Student: The target is a DUF2789 domain-containing protein from Pseudomonadota, possibly just one domain of it. Its largely helical site mixes acidic side chains with leucines, alanines and a tryptophan. How can an antibody Fv cover the greasy parts while giving the charges suitable partners?

Target: MEPVDHDMCELFAQLGLPSEPDAVRDFIRRHRPLASGVQLHEASLWTPAQAALLRDALQQDSDWAGVVDRLNAALHP

Starting Fv: VH: QVQLVQSGAEVKKPGESVKVSCKASGYTFTLYATHWVRQAPGQGLEWMGWIFPILDRTQYNEKFKGRVTITADKSTSTAYMELSSLRSEDTAVYYCARLFSNREYWGQGTTVTVSS VL: DIQMTQSPSSLSASVGDRVTITCKASQNIYNYLAWYQQKPGKAPKLLISSGGIRASGVPSRFSGSGSGTDFTLTISSLQPEDFATYFCQQNGITTLTFGQGTKVEIK

The predicted pose of the binder on its target:
């Protein structure tokens, strides 16, 4: 029950998604794997604003970058 | 370096509104939620809400729902908190903060005094 | 929603004492609990996140433990600069709740 850290749950809440640990885990299970060659922010499941957040967080090397990298890895097992 | 600089002290009468500003610098303002927390004299901390500017999302403490409005101006990297229908119980120091992971930054606080 | 209850409300202790402050959540908050220190006239300062992770620059005499509903902040050897009020805070992601605070006075 501890694999989902607080930062991942906070990312989901700020994205406007269900953000309890079980909900985050279920989201990842439902949507993985993303198709080969699809970058995280390119996935069709995001709104344009969500996609922009995910892209900008990585590109600006923000404190979010590590969390976004972990989400990408979880969706590309 | 990260800084949050708030507007100055306010003296208000019951029934008026107050709008406190919080100017951020040293980080990408739109990528983080800005929180508002208040503290009445001799009392504890009370979370009021947050705004996440890039998605234009807000969340409010239910206690203040209907009286508090949190907004942001992305072009000036400034968050605002407006509290309406002021009462004497709203006398407090109001803080803005960036709260994320093991890092947190607080504004210097804005004293709002509500008196007849 | 989620209530946070701290114990005790205040305490007095001598330099070198071991001080323990507890925080109880009204429902499971996993390890989503932070501890803050606040000195008069100043903004709160983060000490411990995620129930037990010390923030940068926080002395090792501060430690946090617990998960679920019961959490503890421990100061292993109280120092004069530790005179302050301590708050727990649940960070349940969408909302935040602070405990009412514990004032620590040094004799």
């Amino acid at each position: 029950m501890e694999p989902v850290d607080h930062d991942m749950c906070e990312l989901f809440a700020q994205l406007g998604l269900p953000s309890e640990p079980d909900a985050v885990r279920d989201f990842i299970r439902r949507h993985r794997p993303l198709a080969s060659g699809v970058q995280l922010h390119e996935a069709s499941l995001w709104t344009p604003a969500q996609a922009a957040l995910l892209r900008d967080a990585l590109q600006q090397d923000s404190d979010w970058a590590g969390v976004v990298d972990r989400l990408n890895a979880a969706l590309h097992p | 370096q990260v800084q949050l600089v708030q507007s100055g002290a306010e003296v208000k009468k019951p029934g008026e509104s107050v709008k406190v500003s919080c100017k951020a610098s040293g980080y990408t303002f739109t990528l983080y939620a800005t929180h508002w927390v208040r503290q009445a004299p001799g009392q504890g901390l009370e979370w009021m809400g947050w705004i996440f500017p890039i998605l234009d999302r807000t969340q409010y403490n239910e206690k203040f729902k209907g009286r508090v409005t949190i907004t942001a101006d992305k072009s000036t990297s400034t968050a605002y908190m407006e509290l309406s229908s002021l009462r004497s119980e709203d006398t407090a120091v109001y803080y803005c903060a960036r709260l994320f992971s093991n890092r947190e930054y607080w504004g210097q606080g804005t004293t709002v005094t509500v008196s007849s | 929603d989620i209530q946070m209850t701290q114990s005790p409300s205040s305490l007095s202790a001598s330099v070198g004492d071991r001080v323990t402050i507890t925080c109880k959540a009204s429902q499971n908050i996993y390890n989503y609990l932070a501890w803050y220190q606040q000195k008069p006239g100043k903004a709160p300062k983060l000490l411990i996140s995620s129930g037990g992770i010390r923030a940068s620059g926080v002395p090792s005499r501060f430690s946090g433990s617990g998960s679920g509903t019961d959490f503890t902040l421990t100061i292993s050897s109280l120092q004069p600069e530790d005179f302050a009020t301590y708050f727990c805070q649940q960070n349940g992601i969408t909302t935040l709740t602070f405990g009412q605070g514990t004032k620590v006075e040094i004799k």

Tutor: We can explore that mutant by mutant, though the structures and binding effects are all computed, not measured. HC and LC mark the binder's heavy and light chains, and numbering is sequential along each chain.

Student: HC F52, in CDR-H2, rests against target Q14 and L53. Hypothetically, would HC F52Y make binding worse or better?

Tutor: Neither, in the prediction, so the parent sequence stays. The tyrosine touches target A13 and Q14. The HC L31 backbone gains a hydrogen bond to target Q14, while HC L55 loses target A49. These changes may cancel out.

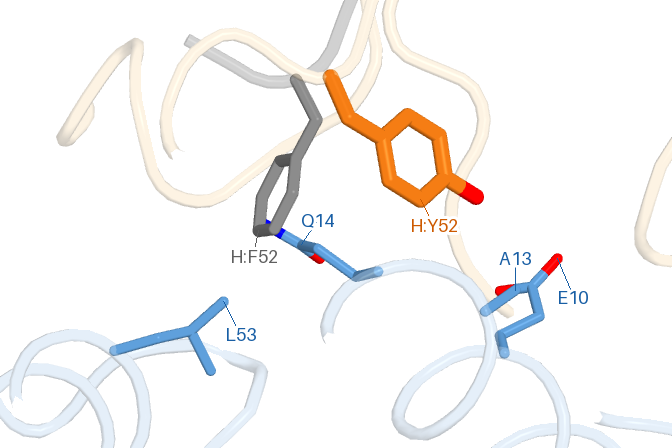
HC F52Y near target E10, A13, Q14 and L53, with the old side chain gray, the new one orange and target residues blue. Only one of the repeated predictions is pictured each time, with dashes for its possible hydrogen bonds; the text counts only contacts that most of the models share.

Student: HC L55, in the same loop, lies against target L15, A49 and Q50, while LC I93 grazes target A13 and S19. With HC L55A/LC I93G, is binding tightened or loosened?

Tutor: Greatly loosened, by the look of the prediction, and no reliable pose emerges. Shortening the leucine could uncover a nonpolar patch, but this pair cannot separate the two mutations.

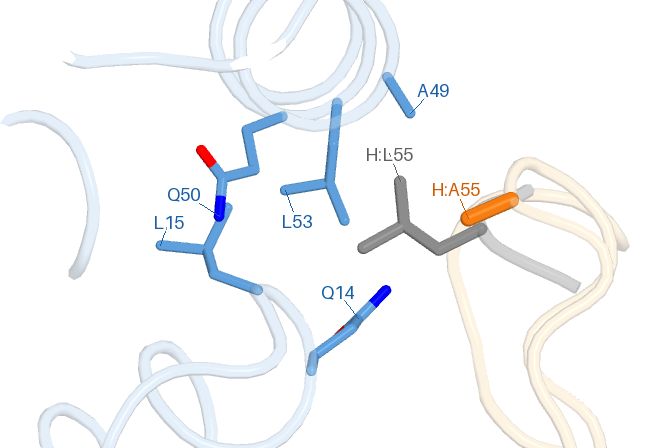
HC L55A with target Q14, L15, A49, Q50 and L53.

Student: Does HC F52W/L55Y raise, lower or preserve binding? It enlarges the residues beside target Q14 and L53 and beside target L15, A49 and Q50.

Tutor: It lowers predicted binding sharply, leaving the pose uncertain. Two larger side chains so close together may crowd the target's helices.

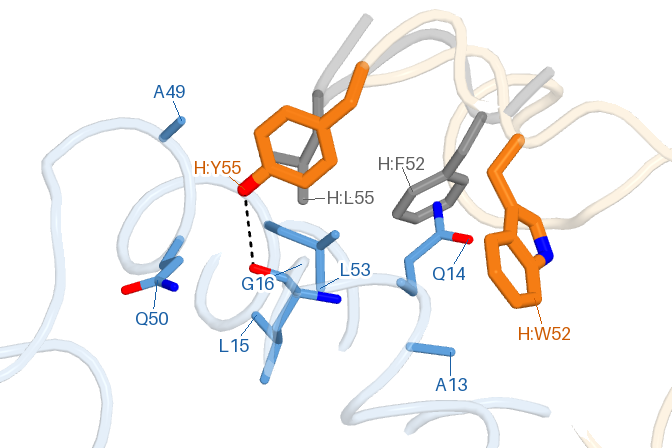
HC F52W/L55Y with target A13, Q14, L15, G16, A49, Q50 and L53.

Student: LC Y32, in CDR-L1, sits against target H6, C9 and P21. Is the interaction likely to be reinforced by LC Y32F?

Tutor: Yes, it is predicted to be reinforced, and this becomes the parent sequence. The ring keeps those neighbors and adds target D5. The hydroxyl had no evident hydrogen bond to the target, so removing it may spare the cost of burying a polar group.

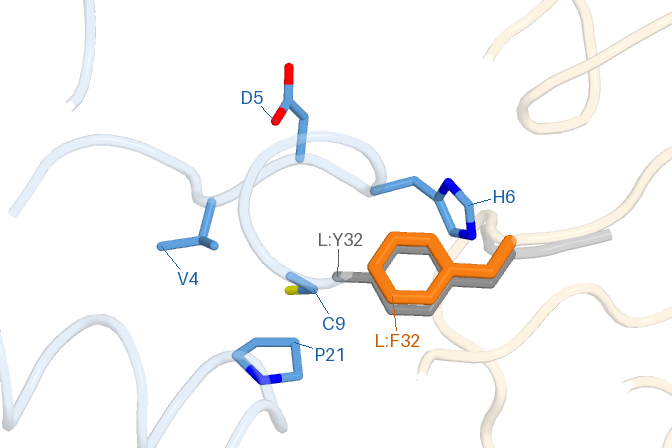
LC Y32F with target V4, D5, H6, C9 and P21.

Student: HC R103, in CDR-H3, forms a salt bridge with target D63, and LC G92 only brushes target H6. Does HC R103G/LC G92Y bind more tightly than the parent sequence?

Tutor: No, it is modelled to bind far less tightly, and cannot be placed with confidence. Losing the charge pair could be responsible, as could putting a ring where only glycine may fit.

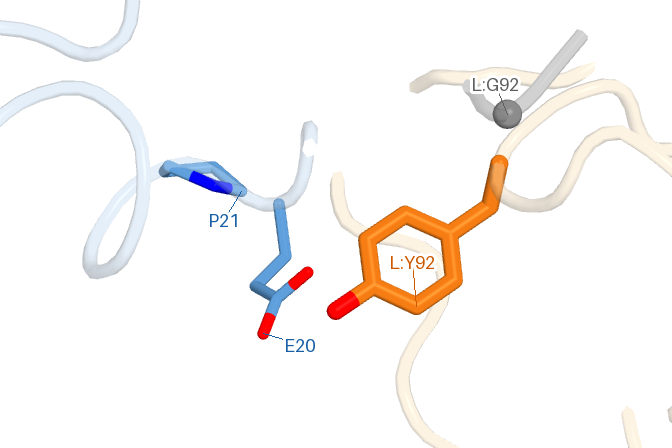
LC G92Y with target E20 and P21.

Student: HC F100 leans on target D63 and W64. Would HC F100Y make the binder worse or better?

Tutor: Neither is predicted, and we keep phenylalanine. Tyrosine holds both contacts and reaches target E10. Elsewhere, HC I54 picks up target A52 and LC I93 loses target C9. The shared ring probably does the main work.

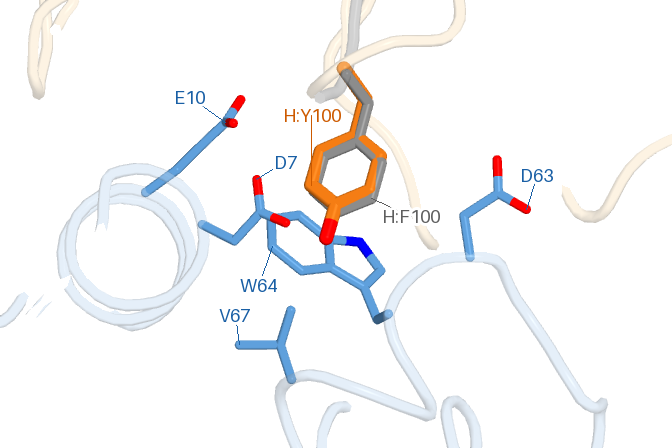
HC F100Y with target D7, E10, D63, W64 and V67.

Student: In this parent sequence, LC I93 packs against target C9, S19 and E20. With HC F100L/LC I93Y, which also replaces the ring on target D63 and W64, does binding tighten or loosen?

Tutor: It appears to loosen greatly in the model. Leucine keeps target W64 but loses D63, and the tyrosine merely skims target E20, although LC N91 gains a hydrogen bond to target H6. Poorer packing at either position could explain it.

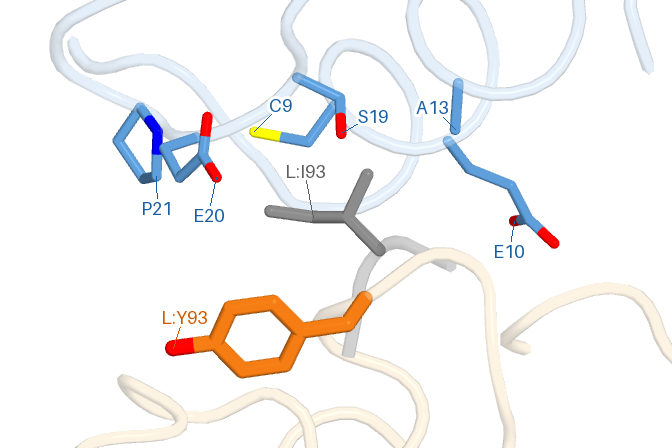
LC I93Y with target C9, E10, A13, S19, E20 and P21.

Student: HC L55 covers target L15 and A49. HC R57 hydrogen-bonds to the backbone of target A13 and touches G16. Does HC L55K/R57G raise, lower or preserve binding?

Tutor: It lowers computed binding steeply, with no trustworthy pose. Lysine would bring a charge to a greasy surface, and glycine cannot replace the arginine's hydrogen bond. Either might be costly.

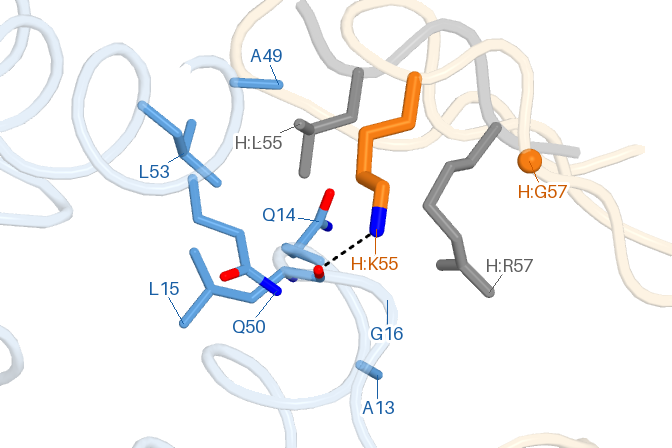
HC L55K/R57G with target A13, Q14, L15, G16, A49, Q50 and L53.

Student: HC T28, in CDR-H1, hydrogen-bonds to target Q60. Is HC T28S likely to reinforce the interaction?

Tutor: No, the prediction leaves it about as is, and threonine stays. Serine makes the same hydrogen bond, suggesting that the methyl group contributes little.

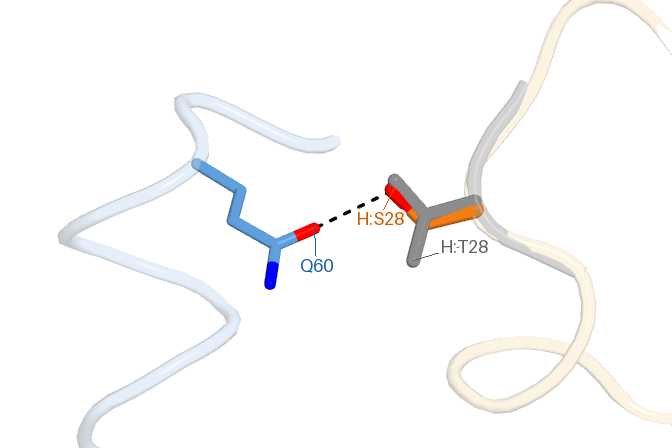
HC T28S with target Q60.

Student: HC R98 also forms a salt bridge with target D63, next to where HC F100 meets target D63 and W64. Does HC R98A/F100I bind more tightly?

Tutor: No, far less tightly by prediction, and the pose is unresolved. The mutant removes a charge partner and a flat ring from the same patch, so their shares of the loss are unknown.

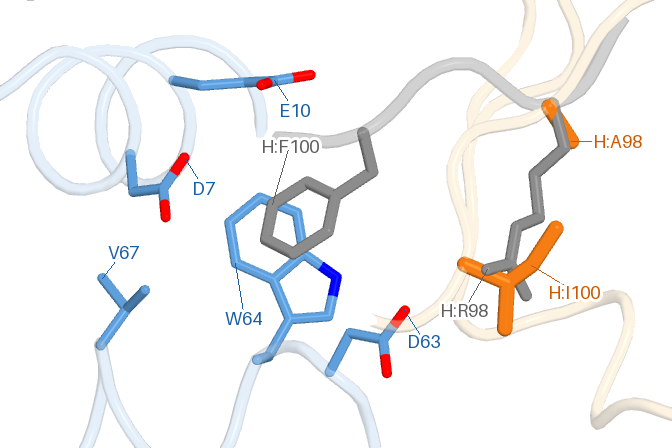
HC R98A/F100I laid onto the parent sequence's pose, with target D7, E10, D63, W64 and V67.

Student: HC T58 has no lasting target contact, and LC G92 just grazes target H6. Would HC T58E/LC G92F be worse or better?

Tutor: Much worse, the model suggests, with no dependable pose. The old contacts explain little. Both mutants with a ring at LC 92 fare badly, hinting at limited room or a need for glycine's flexibility, but each carries another mutation. Here the added negative charge might also disfavor an acidic target.

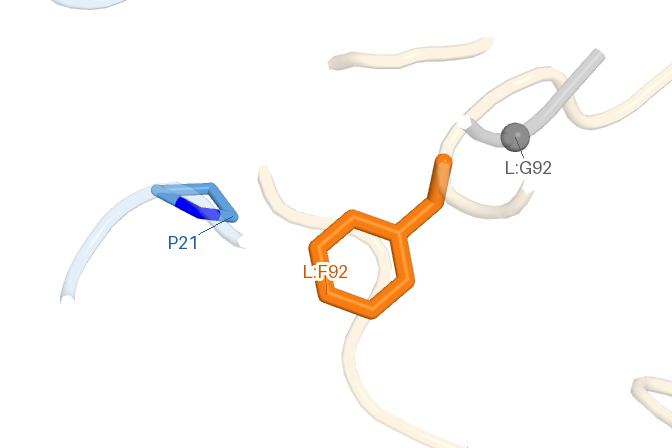
LC G92F with target P21.

Student: LC G51, in CDR-L2, makes no steady contact, while LC I93 lies against target C9, S19 and E20. With LC G51N/I93G, is binding tightened or loosened?

Tutor: Tightened, going by the prediction, and both mutations enter the parent sequence. The asparagine hydrogen-bonds to target D7, while the glycine only brushes target A13. HC I54 gains target A52, and LC S50 gains packing against target H6 as LC N91 loses it. The new hydrogen bond may help, but neither mutation is isolated. Since LC I93G is tolerated here, HC L55A looks the likelier cause of the earlier loss.

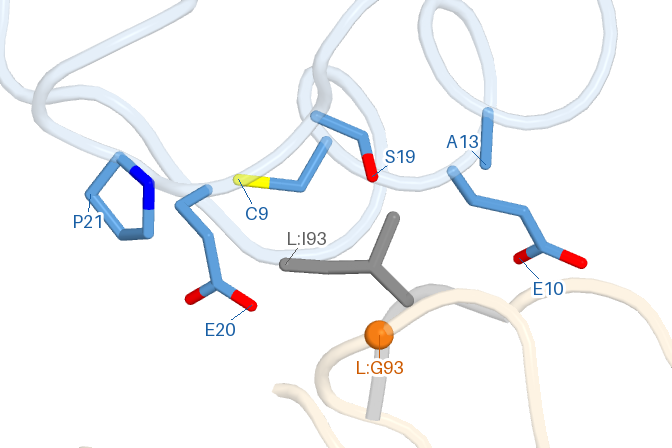
LC I93G with target C9, E10, A13, S19, E20 and P21.

Student: HC L55 now contacts target L15, A49 and Q50. Does HC L55Q raise, lower or preserve binding?

Tutor: It lowers predicted binding drastically. The glutamine ends up elsewhere, hydrogen-bonding to the backbone of target A43 and touching S44, and HC R57 loses target G16. This single mutation suggests that the original patch needs a nonpolar partner. The alanine, tyrosine and lysine mutants fit a preference for leucine's size and greasiness.

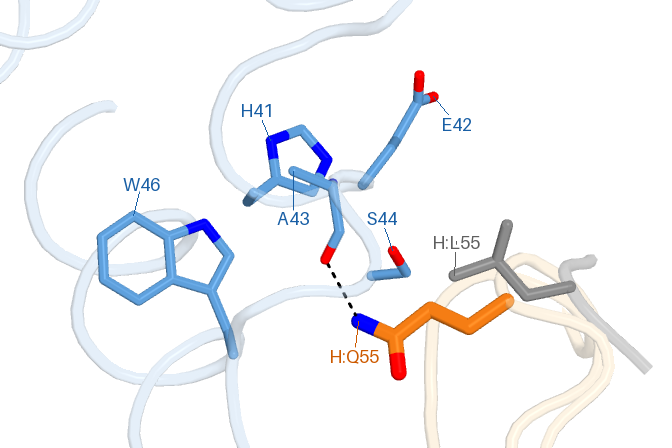
HC L55Q, with the old binder laid onto the new pose, near target H41, E42, A43, S44 and W46.

Student: HC S101 hydrogen-bonds to target D7. Is HC S101Y likely to reinforce the interaction?

Tutor: No, it is expected to undermine it. Tyrosine packs against target D7 without the hydrogen bond. Its hydroxyl probably sits too far out to serve the carboxylate as serine's does.

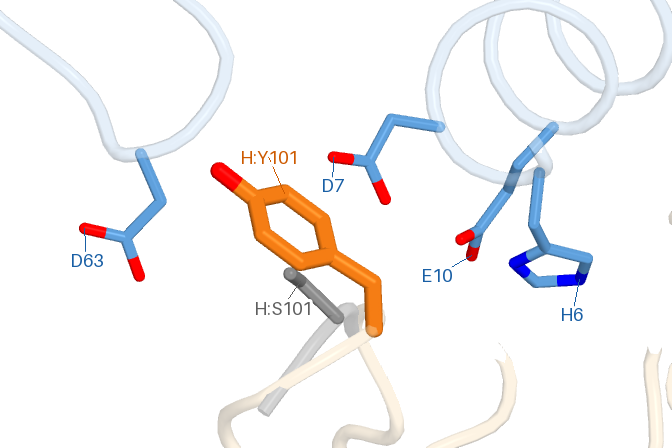
HC S101Y with target H6, D7, E10 and D63.

Student: HC A33 lightly touches target Q14, and HC N102 has no regular target contact. Does HC A33S/N102S bind more tightly?

Tutor: No, less tightly in the model, even though HC S33 hydrogen-bonds to target Q14. HC S102 still makes no steady contact, so the contacts do not explain the loss. The new bond may not repay the cost of shedding water, or the asparagine may support its loop.

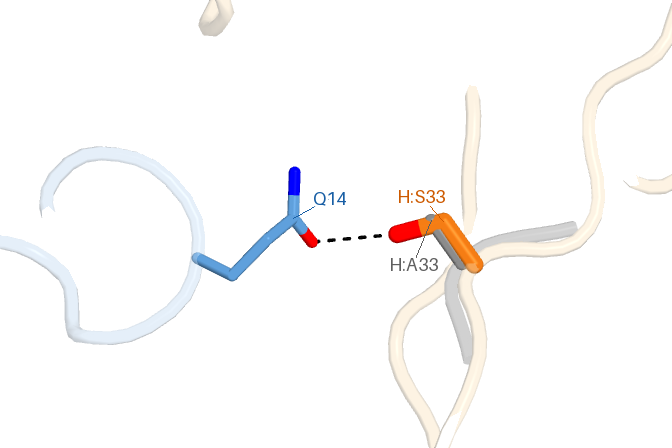
HC A33S with target Q14.

Student: LC N91 hydrogen-bonds to target H6 through its backbone. Would LC N91G make binding worse or better?

Tutor: Neither, as predicted, so asparagine stays. Glycine keeps that bond, and LC N51 gains one to the backbone of target H6. A backbone interaction can plausibly do without the side chain.

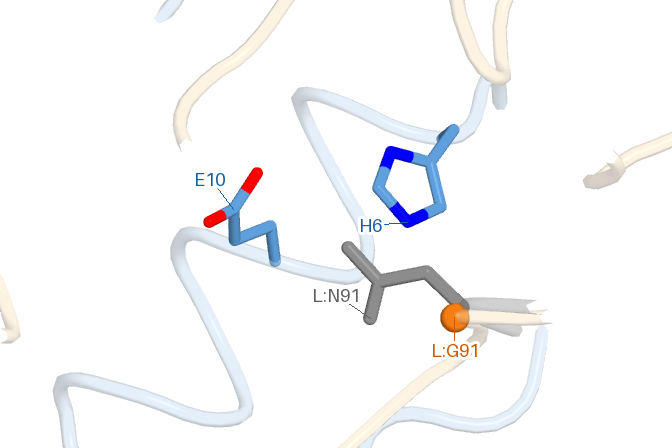
LC N91G with target H6 and E10.

Student: HC F52 still rests on target Q14 and L53, while LC L33 has no steady target contact. With HC F52L/LC L33V, is binding tightened or loosened?

Tutor: Tightened, by the look of the model, and both are carried forward. The leucine touches just target Q14, and the valine stays out of contact, so the gain has no obvious explanation. A smaller residue might let CDR-H2 settle, since HC L55 reaches target L53 in this design, or the valine might adjust CDR-L1.

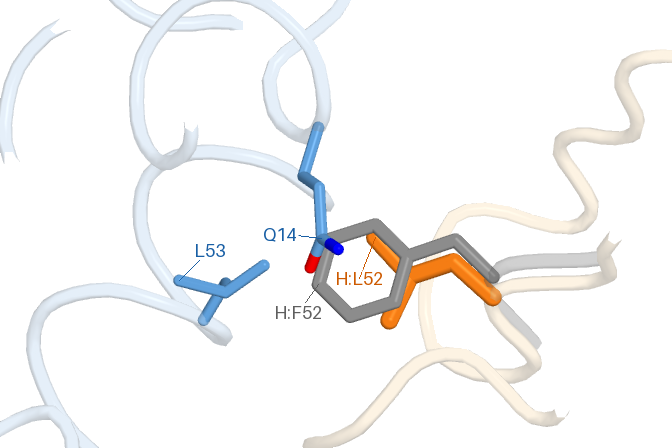
HC F52L with target Q14 and L53.

Student: Which design is best overall?

Tutor: That one, combining HC F52L with LC Y32F/L33V/G51N/I93G. It is predicted to bind far better than the start, with a confidently modelled interface.

Final Fv: VH: QVQLVQSGAEVKKPGESVKVSCKASGYTFTLYATHWVRQAPGQGLEWMGWILPILDRTQYNEKFKGRVTITADKSTSTAYMELSSLRSEDTAVYYCARLFSNREYWGQGTTVTVSS VL: DIQMTQSPSSLSASVGDRVTITCKASQNIYNFVAWYQQKPGKAPKLLISSNGIRASGVPSRFSGSGSGTDFTLTISSLQPEDFATYFCQQNGGTTLTFGQGTKVEIK

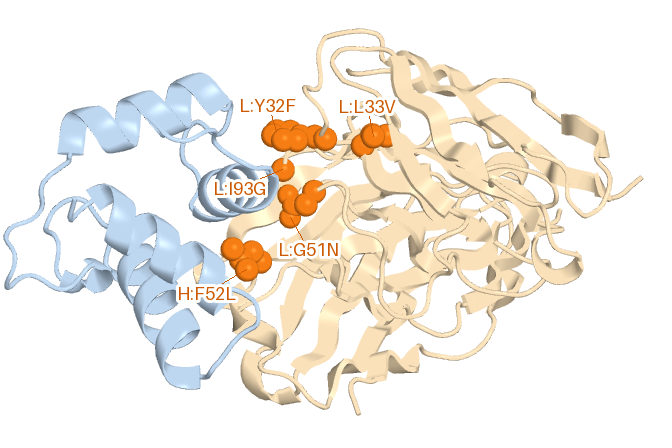
The whole final complex, with the target pale blue, the binder pale orange and side chains that differ from the start as orange spheres.

Student: So what does this target want from a binder?

Tutor: The predictions favor leucine at HC 55 against target L15, A49, Q50 and L53, flanked by HC I54 and by HC R57 bonding to the target backbone. HC 52 need not be aromatic. Around target D63 and W64, they favor phenylalanine or tyrosine at HC 100 and keeping HC R98 and R103, although neither arginine is changed alone. HC L31 and Y32 also contact target W64 but remain untested.

For polar partners, they favor serine at HC 101 facing target D7, with asparagine at LC 51 a plausible addition, and accept threonine or serine at HC 28 facing target Q60. Against target H6, C9 and P21, phenylalanine is preferred to tyrosine at LC 32, while LC 91 and 93 can be glycine.

The predictions argue against a polar residue at HC 55 and a bulky ring at HC 101. Less certainly, because the mutations come in pairs, they disfavor shrinking HC 55, enlarging HC 52 and 55 together, removing the ring at HC 100, and adding one at LC 92.